Student: The target is a putative two-component response regulator from Caldilinea, possibly just one domain of it. The site is a mostly helical surface with adjoining loops, and the binder is a nanobody.

Target sequence: MASPNKTVLILDADEATRDLYRRGLGQSFTVMTAATEQDAWRIIESAPIDGLVLEPESLEDEAWGFIVRLRALERYRNLPIILCSTLDARRRGAELGATAYLIKPVTPEMLNRTLHNALQAGASLTER

Starting nanobody: EVQLVESGGGLVQAGGSLRLSCVASGIILSRHAMAWYRQPPGNERDWVATIFSSLLFYADSVKGRFTVSRDNAKNTLYLQMNSLEPEDTATYYCWDLRNRIWGQGTLVTVSS

Computed backbone of the complex, before any changes:
């Protein structure tokens, strides 16, 4: 195989959602899941990721701190990030350079399509 | 066109202070997460600080010494650097997280 599957990390507190996305995305991606930011950091420190899917814990400014700190790492400054939430916080996502914002409920098919598009677009970014 | 222009760098003695400015055009700066990075001579760029809405984030190496802020009326991002050390010597860049655009950089040299 000339190109291994891209690795996607799903950060979502809801176990049913993590299981749904793991099953639905597993044919297209290497899928890792985390219930908490602490577990997400453990995963990221052990292996590189190519994309992130997360639901912000709330709409308060503090809930976005994970993205800020992740983007502070050189490897992940331009990481494709898909936000999935029951609330519409697209402005906040855009401020942090999120690649896409999906309003739950989000089917695995929709997420798969969005990730595919985001990972292609992310490969074209230029850093000077 | 989005442009970020840093200024305020220079030579300063250890223990001194300096304020850097990053003037933005083509964006409304308050609607973007903005960051400062620095590139020591011969090294990669290191994250320094980020401002997002009301939140301020700092690298451990600069906490308590540096303060990021902005003046929305002037569309300008600031980095106040106090208690400077020779290890702070670097070219400092502002970065727009939303558009993924760098400024040109401003050099800070801290002499011992």
């Amino acid at each position: 195989m000339a190109s291994p599957n891209k690795t996607v990390l799903i950060l979502d507190a809801d176990e049913a959602t993590r299981d749904l996305y793991r099953r639905g995305l597993g044919q297209s991606f290497t899928v890792m899941t985390a219930a908490t930011e602490q577990d997400a950091w453990r995963i990221i420190e052990s292996a590189p990721i190519d994309g992130l899917v997360l639901e912000p814990e709330s709409l308060e400014d503090e809930a976005w701190g994970f993205i800020v700190r992740l983007r502070a790492l050189e490897r992940y400054r331009n990481l494709p990030i898909i936000l999935c939430s029951t609330l519409d916080a697209r402005r906040r996502g855009a401020e942090l350079g999120a690649t896409a914002y999906l309003i739950k409920p989000v089917t695995p098919e929709m997420l798969n399509r969005t990730l595919h598009n985001a990972l292609q677009a992310g490969a074209s970014l230029t850093e000077r | 066109e989005v442009q970020l222009v840093e200024s305020g760098g220079g030579l300063v003695q250890a223990g001194g202070s300096l304020r850097l400015s990053c003037v933005a055009s083509g964006i409304i700066l308050s609607r973007h997460a903005m960051a400062w990075y620095r590139q020591p001579p011969g090294n990669e760029r290191d994250w320094v600080a980020t401002i997002f809405s009301s939140l301020l984030f700092y690298a451990d190496s600069v906490k308590g010494r540096f303060t990021v802020s902005r003046d929305n009326a002037k569309n300008t991002l600031y980095l106040q650097m106090n208690s400077l050390e020779p290890e702070d010597t670097a070219t400092y860049y502002c970065w727009d997280l939303r558009n993924r655009i760098w400024g040109q950089g401003t050099l800070v040299t801290v002499s011992s």

Tutor: The structures and binding effects all come from a model, so experiments might show something different. Numbering runs sequentially along each chain, without an antibody scheme.

Student: The first trial puts alanine in place of Phe52, in the binder's CDR2. What happens?

Tutor: It is predicted to weaken binding greatly. The ring lies against the target's Trp64, Val68, Arg92, Glu95 and Leu96. Alanine probably leaves that patch uncovered, and the variant has no reliable placement.

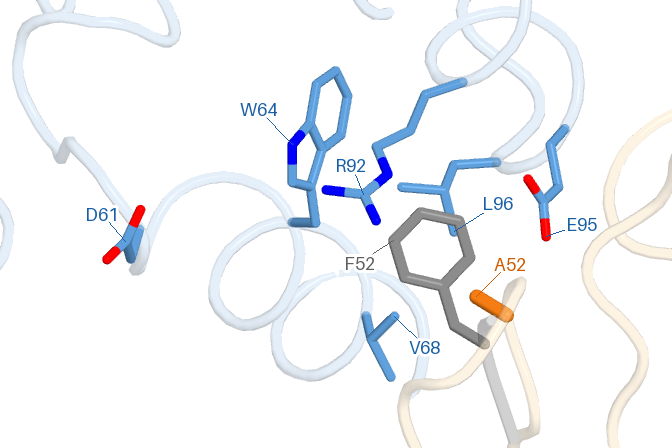
Alanine in place of Phe52 near target Trp64, Val68 and Leu96, with the old side chain gray, the new orange and target residues blue. In every panel, a dashed line is a polar contact in that particular model; the description keeps to bonds found in a majority of the models.

Student: What about glutamine in place of Arg31 in CDR1, with asparagine in place of Leu97 and leucine in place of Arg98 in CDR3?

Tutor: A large predicted loss. Leu97 originally touches target Arg71, and Arg98 meets target Ala94 and Glu95. Changing their polarity may spoil those contacts, but the new arrangement is uncertain.

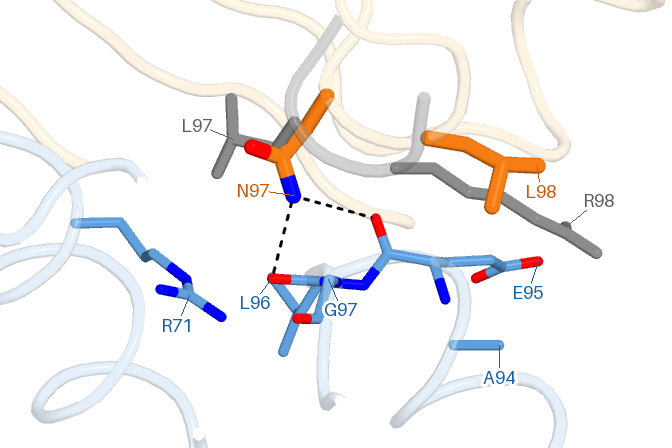
Asparagine in place of Leu97 and leucine in place of Arg98, near target Arg71, Ala94 and Glu95.

Student: And glycine in place of Ala33, glutamate in place of Phe52 and asparagine in place of Arg100?

Tutor: The modelled interaction gets much weaker, with no dependable pose. Ala33 and Phe52 normally cover target Leu96, while Arg100 hydrogen-bonds to target Asn78. Putting a charge against the hydrophobic patch is one plausible cost.

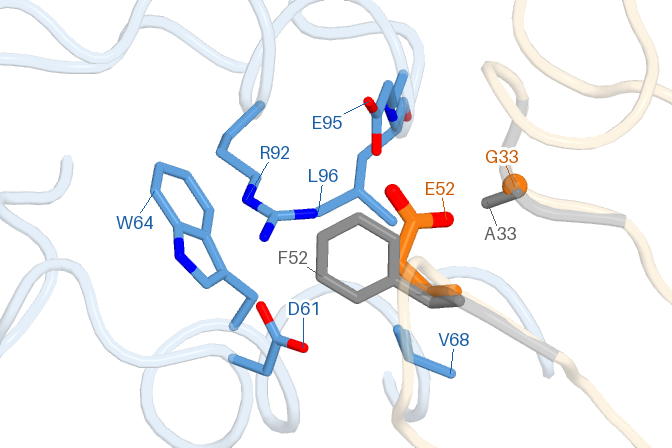
Glutamate in place of Phe52 and glycine in place of Ala33, overlaid on the earlier pose near target Glu95 and Leu96.

Student: Aspartate in place of Leu97, alone?

Tutor: That is predicted to destabilize the complex severely. An acid beside target Arg71 looks attractive, yet no clear binding mode emerges. Leucine's nonpolar contact apparently matters more than an opposite charge.

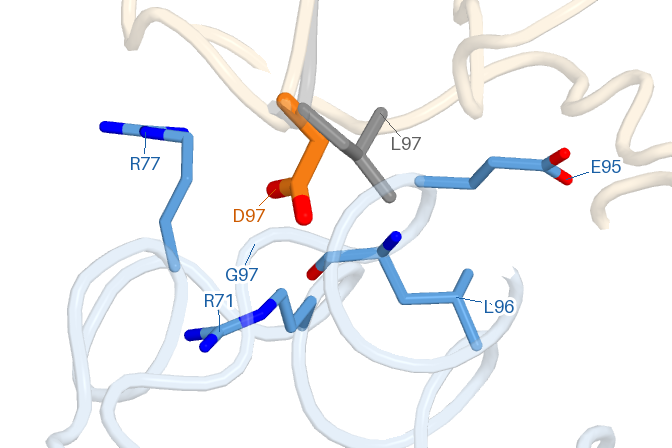
Aspartate in place of Leu97, overlaid on the earlier pose near target Arg71 and Leu96.

Student: Leucine in place of Phe52, aspartate in place of Tyr58 and tyrosine in place of Arg100?

Tutor: Predicted binding is about unchanged, so the starting design remains the current lead. Leucine still reaches target Trp64 and Leu96, and tyrosine keeps contact with target Asn78, Gly97 and Leu125. Binder position 58 has no steady contact either way. The binder's Ser53 and Ser54 lose their hydrogen bonds to target Asp61, suggesting these are dispensable or compensated.

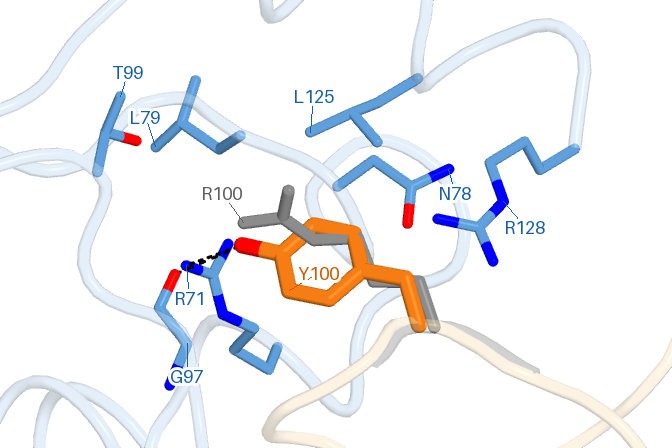
Tyrosine in place of Arg100, near target Asn78, Gly97 and Leu125.

Student: Lysine in place of Arg31, phenylalanine in place of Ser53 and glycine in place of Ser54?

Tutor: This scores below the current lead. Both hydroxyls that bond to target Asp61 disappear, and the ring may crowd that polar edge, though the pose is too uncertain to tell.

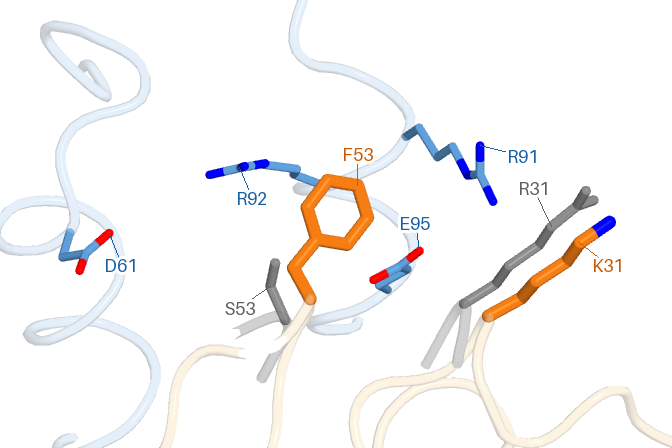
Phenylalanine in place of Ser53 and lysine in place of Arg31, near target Asp61, Arg91 and Arg92.

Student: Proline in place of Phe57, with lysine in place of both Arg98 and Arg100?

Tutor: A predicted loss. Proline keeps target Val68 but loses Gly65. Lys98 preserves arginine's contacts, while Lys100 gives up hydrogen bonds to target Asn78 and Gly97. This trial alone cannot apportion the cost.

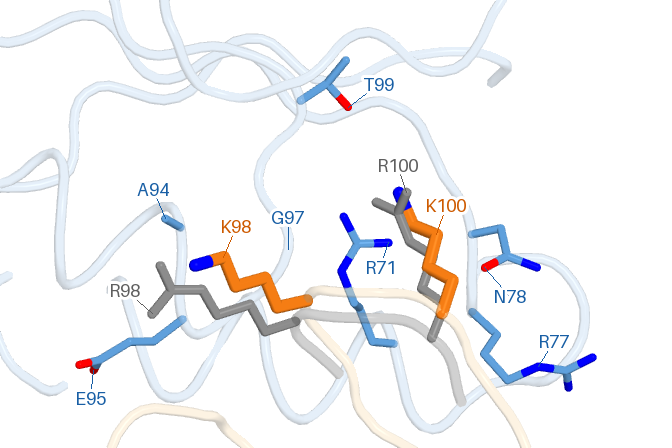
Lysine in place of Arg98 and Arg100, near target Asn78, Ala94 and Glu95.

Student: What does lysine in place of Arg100 do by itself?

Tutor: It is predicted to strengthen binding, and this becomes the current lead. Lysine still touches target Asn78 and bonds to Gly97's backbone, but loses the Asn78 hydrogen bond and the Leu125 contact, and stays near the target's positive Arg71. The contacts don't explain the gain. The previous loss probably involves Pro57, Lys98 or both.

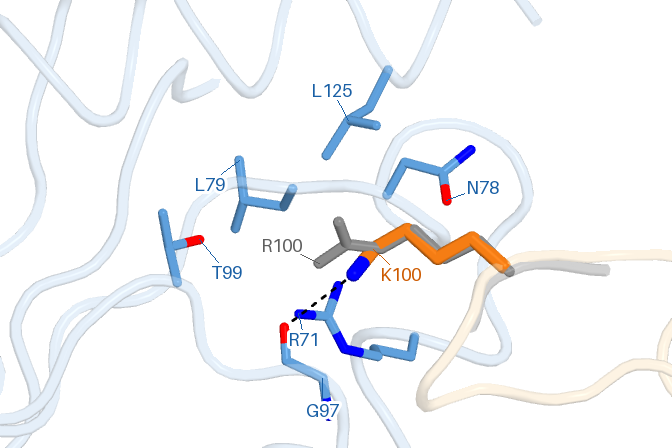
Lysine in place of Arg100, near target Arg71, Asn78 and Gly97.

Student: With Lys100 kept, how about glutamate in place of Ser53, methionine in place of Phe57 and tyrosine in place of Arg98?

Tutor: That scores far below the current lead, and its contacts cannot be trusted. Phe57 rests on target Gly65, Val68 and Arg69, a surface that may suit a flat ring better than methionine, but any of these replacements could contribute.

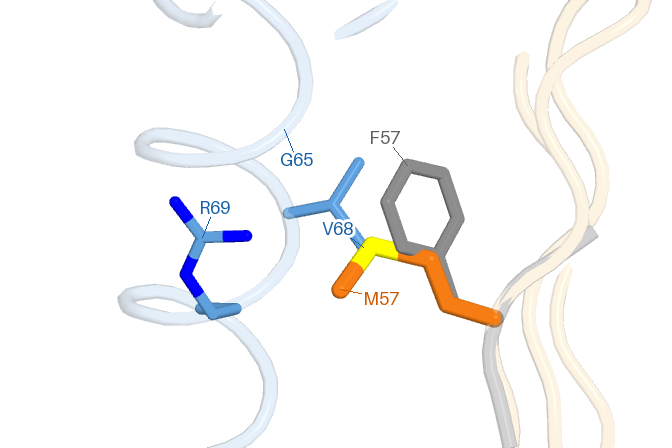
Methionine in place of Phe57, near target Gly65, Val68 and Arg69.

Student: Asparagine in place of Leu55, tryptophan in place of Phe57 and glutamine in place of Trp95?

Tutor: The predicted loss is large, and the placement unresolved. Leu55 had leaned on target Asp61 and Glu62, and Trp95 on target Arg77. Polar replacements may sacrifice that packing, while the larger ring may fit poorly.

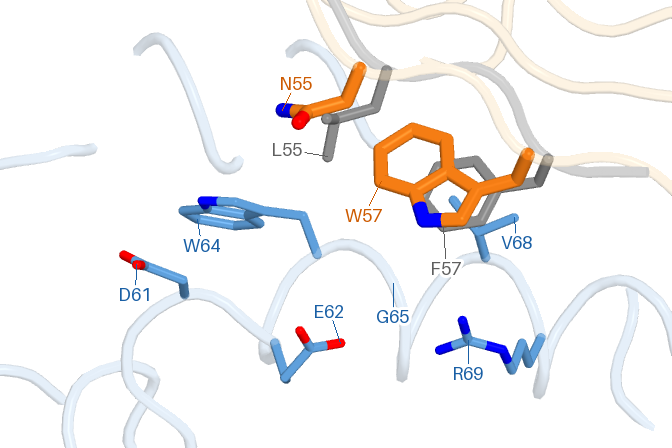
Tryptophan in place of Phe57 and asparagine in place of Leu55, near target Asp61, Glu62 and Val68.

Student: Tyrosine in place of Phe52, with isoleucine in place of both Ser54 and Leu97?

Tutor: Together they are predicted to weaken binding sharply. Ser54's hydroxyl, which bonds to target Asp61, is gone, and the shapes facing target Trp64 and Arg71 change. Without a credible pose, the cause stays open.

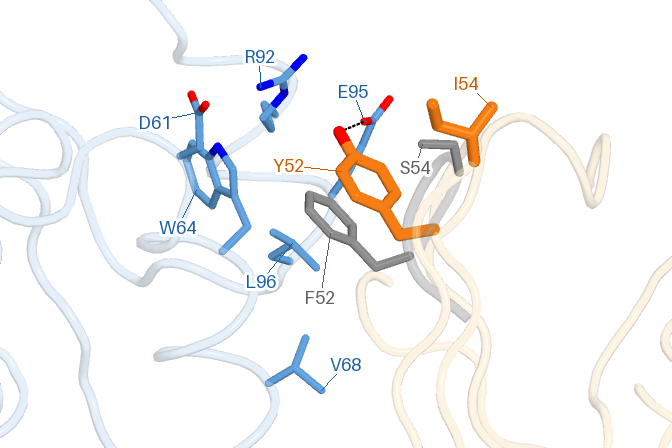
Tyrosine in place of Phe52 and isoleucine in place of Ser54, near target Asp61, Trp64 and Arg92.

Student: Glycine in place of Phe57, with lysine in place of both Arg31 and Arg98?

Tutor: The modelled interaction gets far weaker, with no settled geometry. The lysines preserve charge, whereas glycine removes the ring over target Gly65 and Val68, making it a likely but unproven cause.

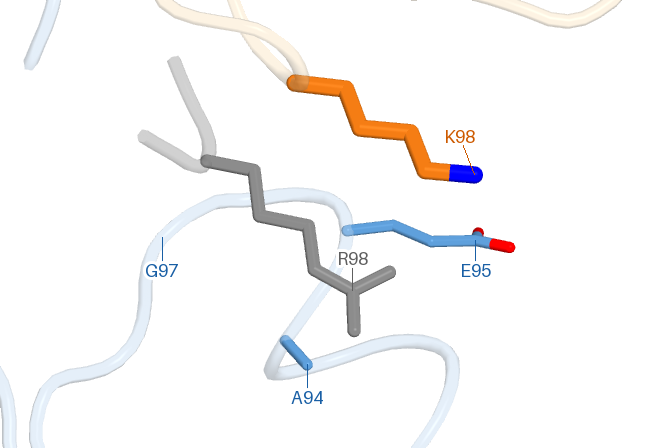
Lysine in place of Arg98, near target Ala94 and Glu95.

Student: Just arginine in place of Leu55?

Tutor: It is predicted to destabilize the complex. Leucine sits against target Asp61 and Glu62, but arginine only grazes them despite its complementary charge. Contacts with target Arg71, Arg92 and Leu96 are also lost elsewhere, suggesting that the binder shifts.

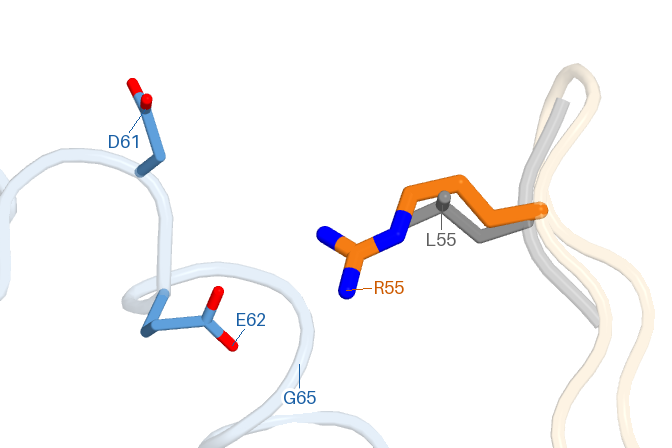
Arginine in place of Leu55, near target Asp61, Glu62 and Gly65.

Student: That same replacement, plus glutamate in place of Phe52 and asparagine in place of Lys100?

Tutor: A large predicted loss, with no convincing placement. The hydrophobic side chains facing target Asp61 and Trp64 both become charged, which probably disrupts CDR2 packing. Asparagine's share is unknown.

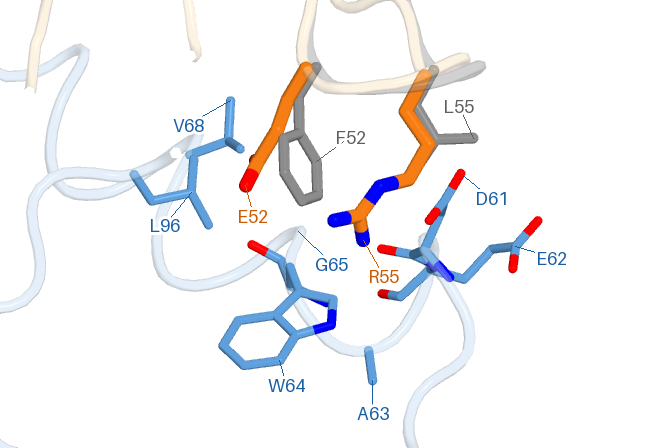
Glutamate in place of Phe52 and arginine in place of Leu55, overlaid on the earlier pose near target Asp61, Trp64 and Leu96.

Student: Asparagine in place of Arg31?

Tutor: The modelled interaction stays about level, so the current lead stands. Either side chain merely brushes target Glu95, suggesting a peripheral position.

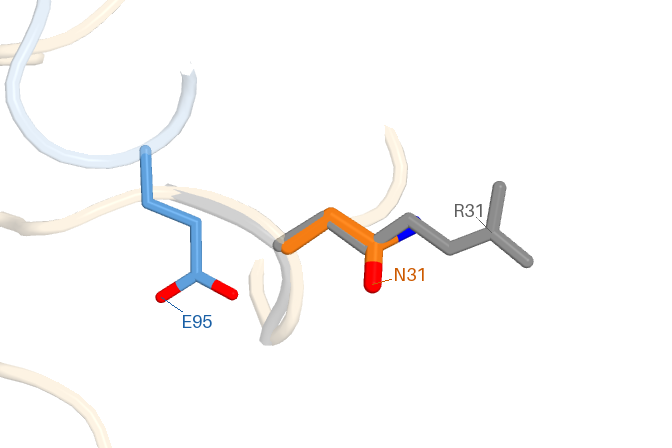
Asparagine in place of Arg31, near target Glu95.

Student: Glycine in place of Ala33, tyrosine in place of Leu97 and threonine in place of Asn99?

Tutor: A large predicted gain, and all three enter the current lead. Tyrosine keeps leucine's contact with target Arg71 and adds Val68 and Leu96. Glycine lets go of target Leu96 but retains the backbone hydrogen bond to Glu95. Binder position 99 makes no steady contact before or after.

Elsewhere, binder Tyr37 gains a hydrogen bond to target Arg77, and binder Trp47 reaches Val68. Binder Ser53 trades its bond to target Arg92 for one to Glu95, which binder Arg98 stops touching. Tyrosine may fill space that glycine frees, but neither is tested alone.

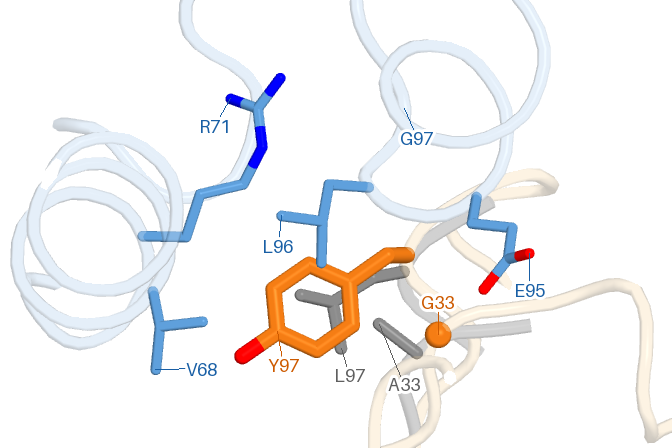
Tyrosine in place of Leu97 and glycine in place of Ala33, near target Val68, Arg71 and Leu96.

Student: Serine in place of Arg31, alanine in place of Phe52 and aspartate in place of Ser54?

Tutor: These are predicted to strengthen binding and are all carried forward. Ser54 has no steady contact by now, whereas aspartate forms a salt bridge with target Arg92. Ser31 removes a positive charge near target Arg91. Alanine keeps only target Leu96, but binder Leu55 now covers Trp64. Alanine was very costly alone in the starting design, so its altered neighbours, including Tyr97, may compensate.

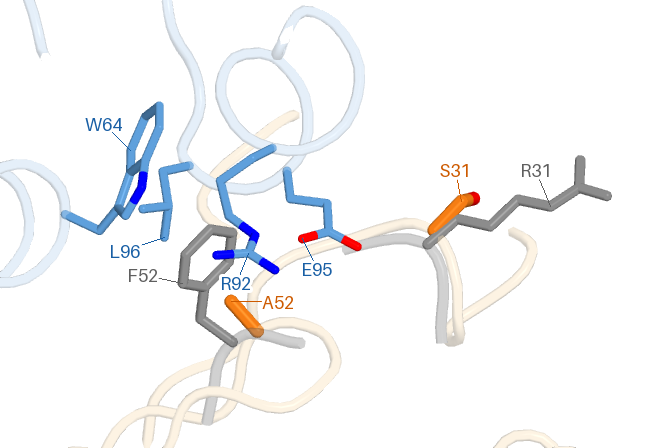
Alanine in place of Phe52 and serine in place of Arg31, near target Trp64, Glu95 and Leu96.

Student: Which design is best overall?

Tutor: That one, which scores far above the start and has a confidently predicted interface. It carries Ser31, Gly33, Ala52, Asp54, Tyr97, Thr99 and Lys100.

Final sequence: EVQLVESGGGLVQAGGSLRLSCVASGIILSSHGMAWYRQPPGNERDWVATIASDLLFYADSVKGRFTVSRDNAKNTLYLQMNSLEPEDTATYYCWDYRTKIWGQGTLVTVSS

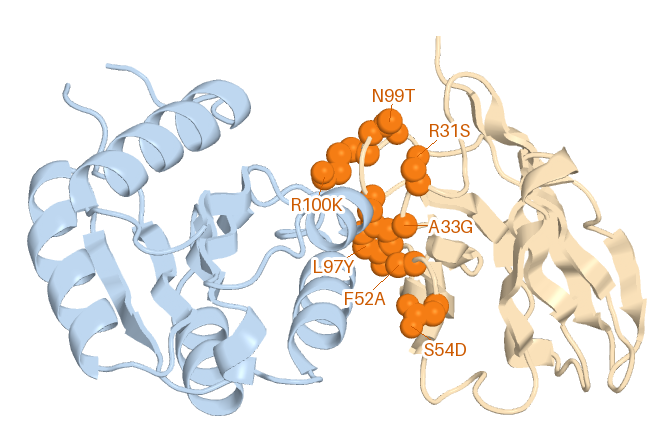
The whole final complex, with the target pale blue, the binder pale orange and side chains that differ from the start as orange spheres.

Student: So what does this target want from a binder?

Tutor: The predictions favor hydrophobic cover over the target's Trp64, Val68 and Leu96, supplied here mainly by the binder's Trp47, Leu55, Phe57 and Tyr97. Binder position 52 seems to need nonpolar bulk unless its neighbours take over. The binder's Tyr37, Trp95 and Trp102 add aromatic surfaces against target Arg77.

Around that core, they favor a small residue at binder position 33, bonding through its backbone to target Glu95, and lysine over arginine at 100. An acid at 54 facing target Arg92 and a neutral residue at 31 also fit, though their gain appears only in combination. They argue against glutamate at 52, arginine at 55, small polar residues at 97 and removing the ring at 57. Even beside a charged target residue, an opposite charge is predicted to be a poor trade for existing packing.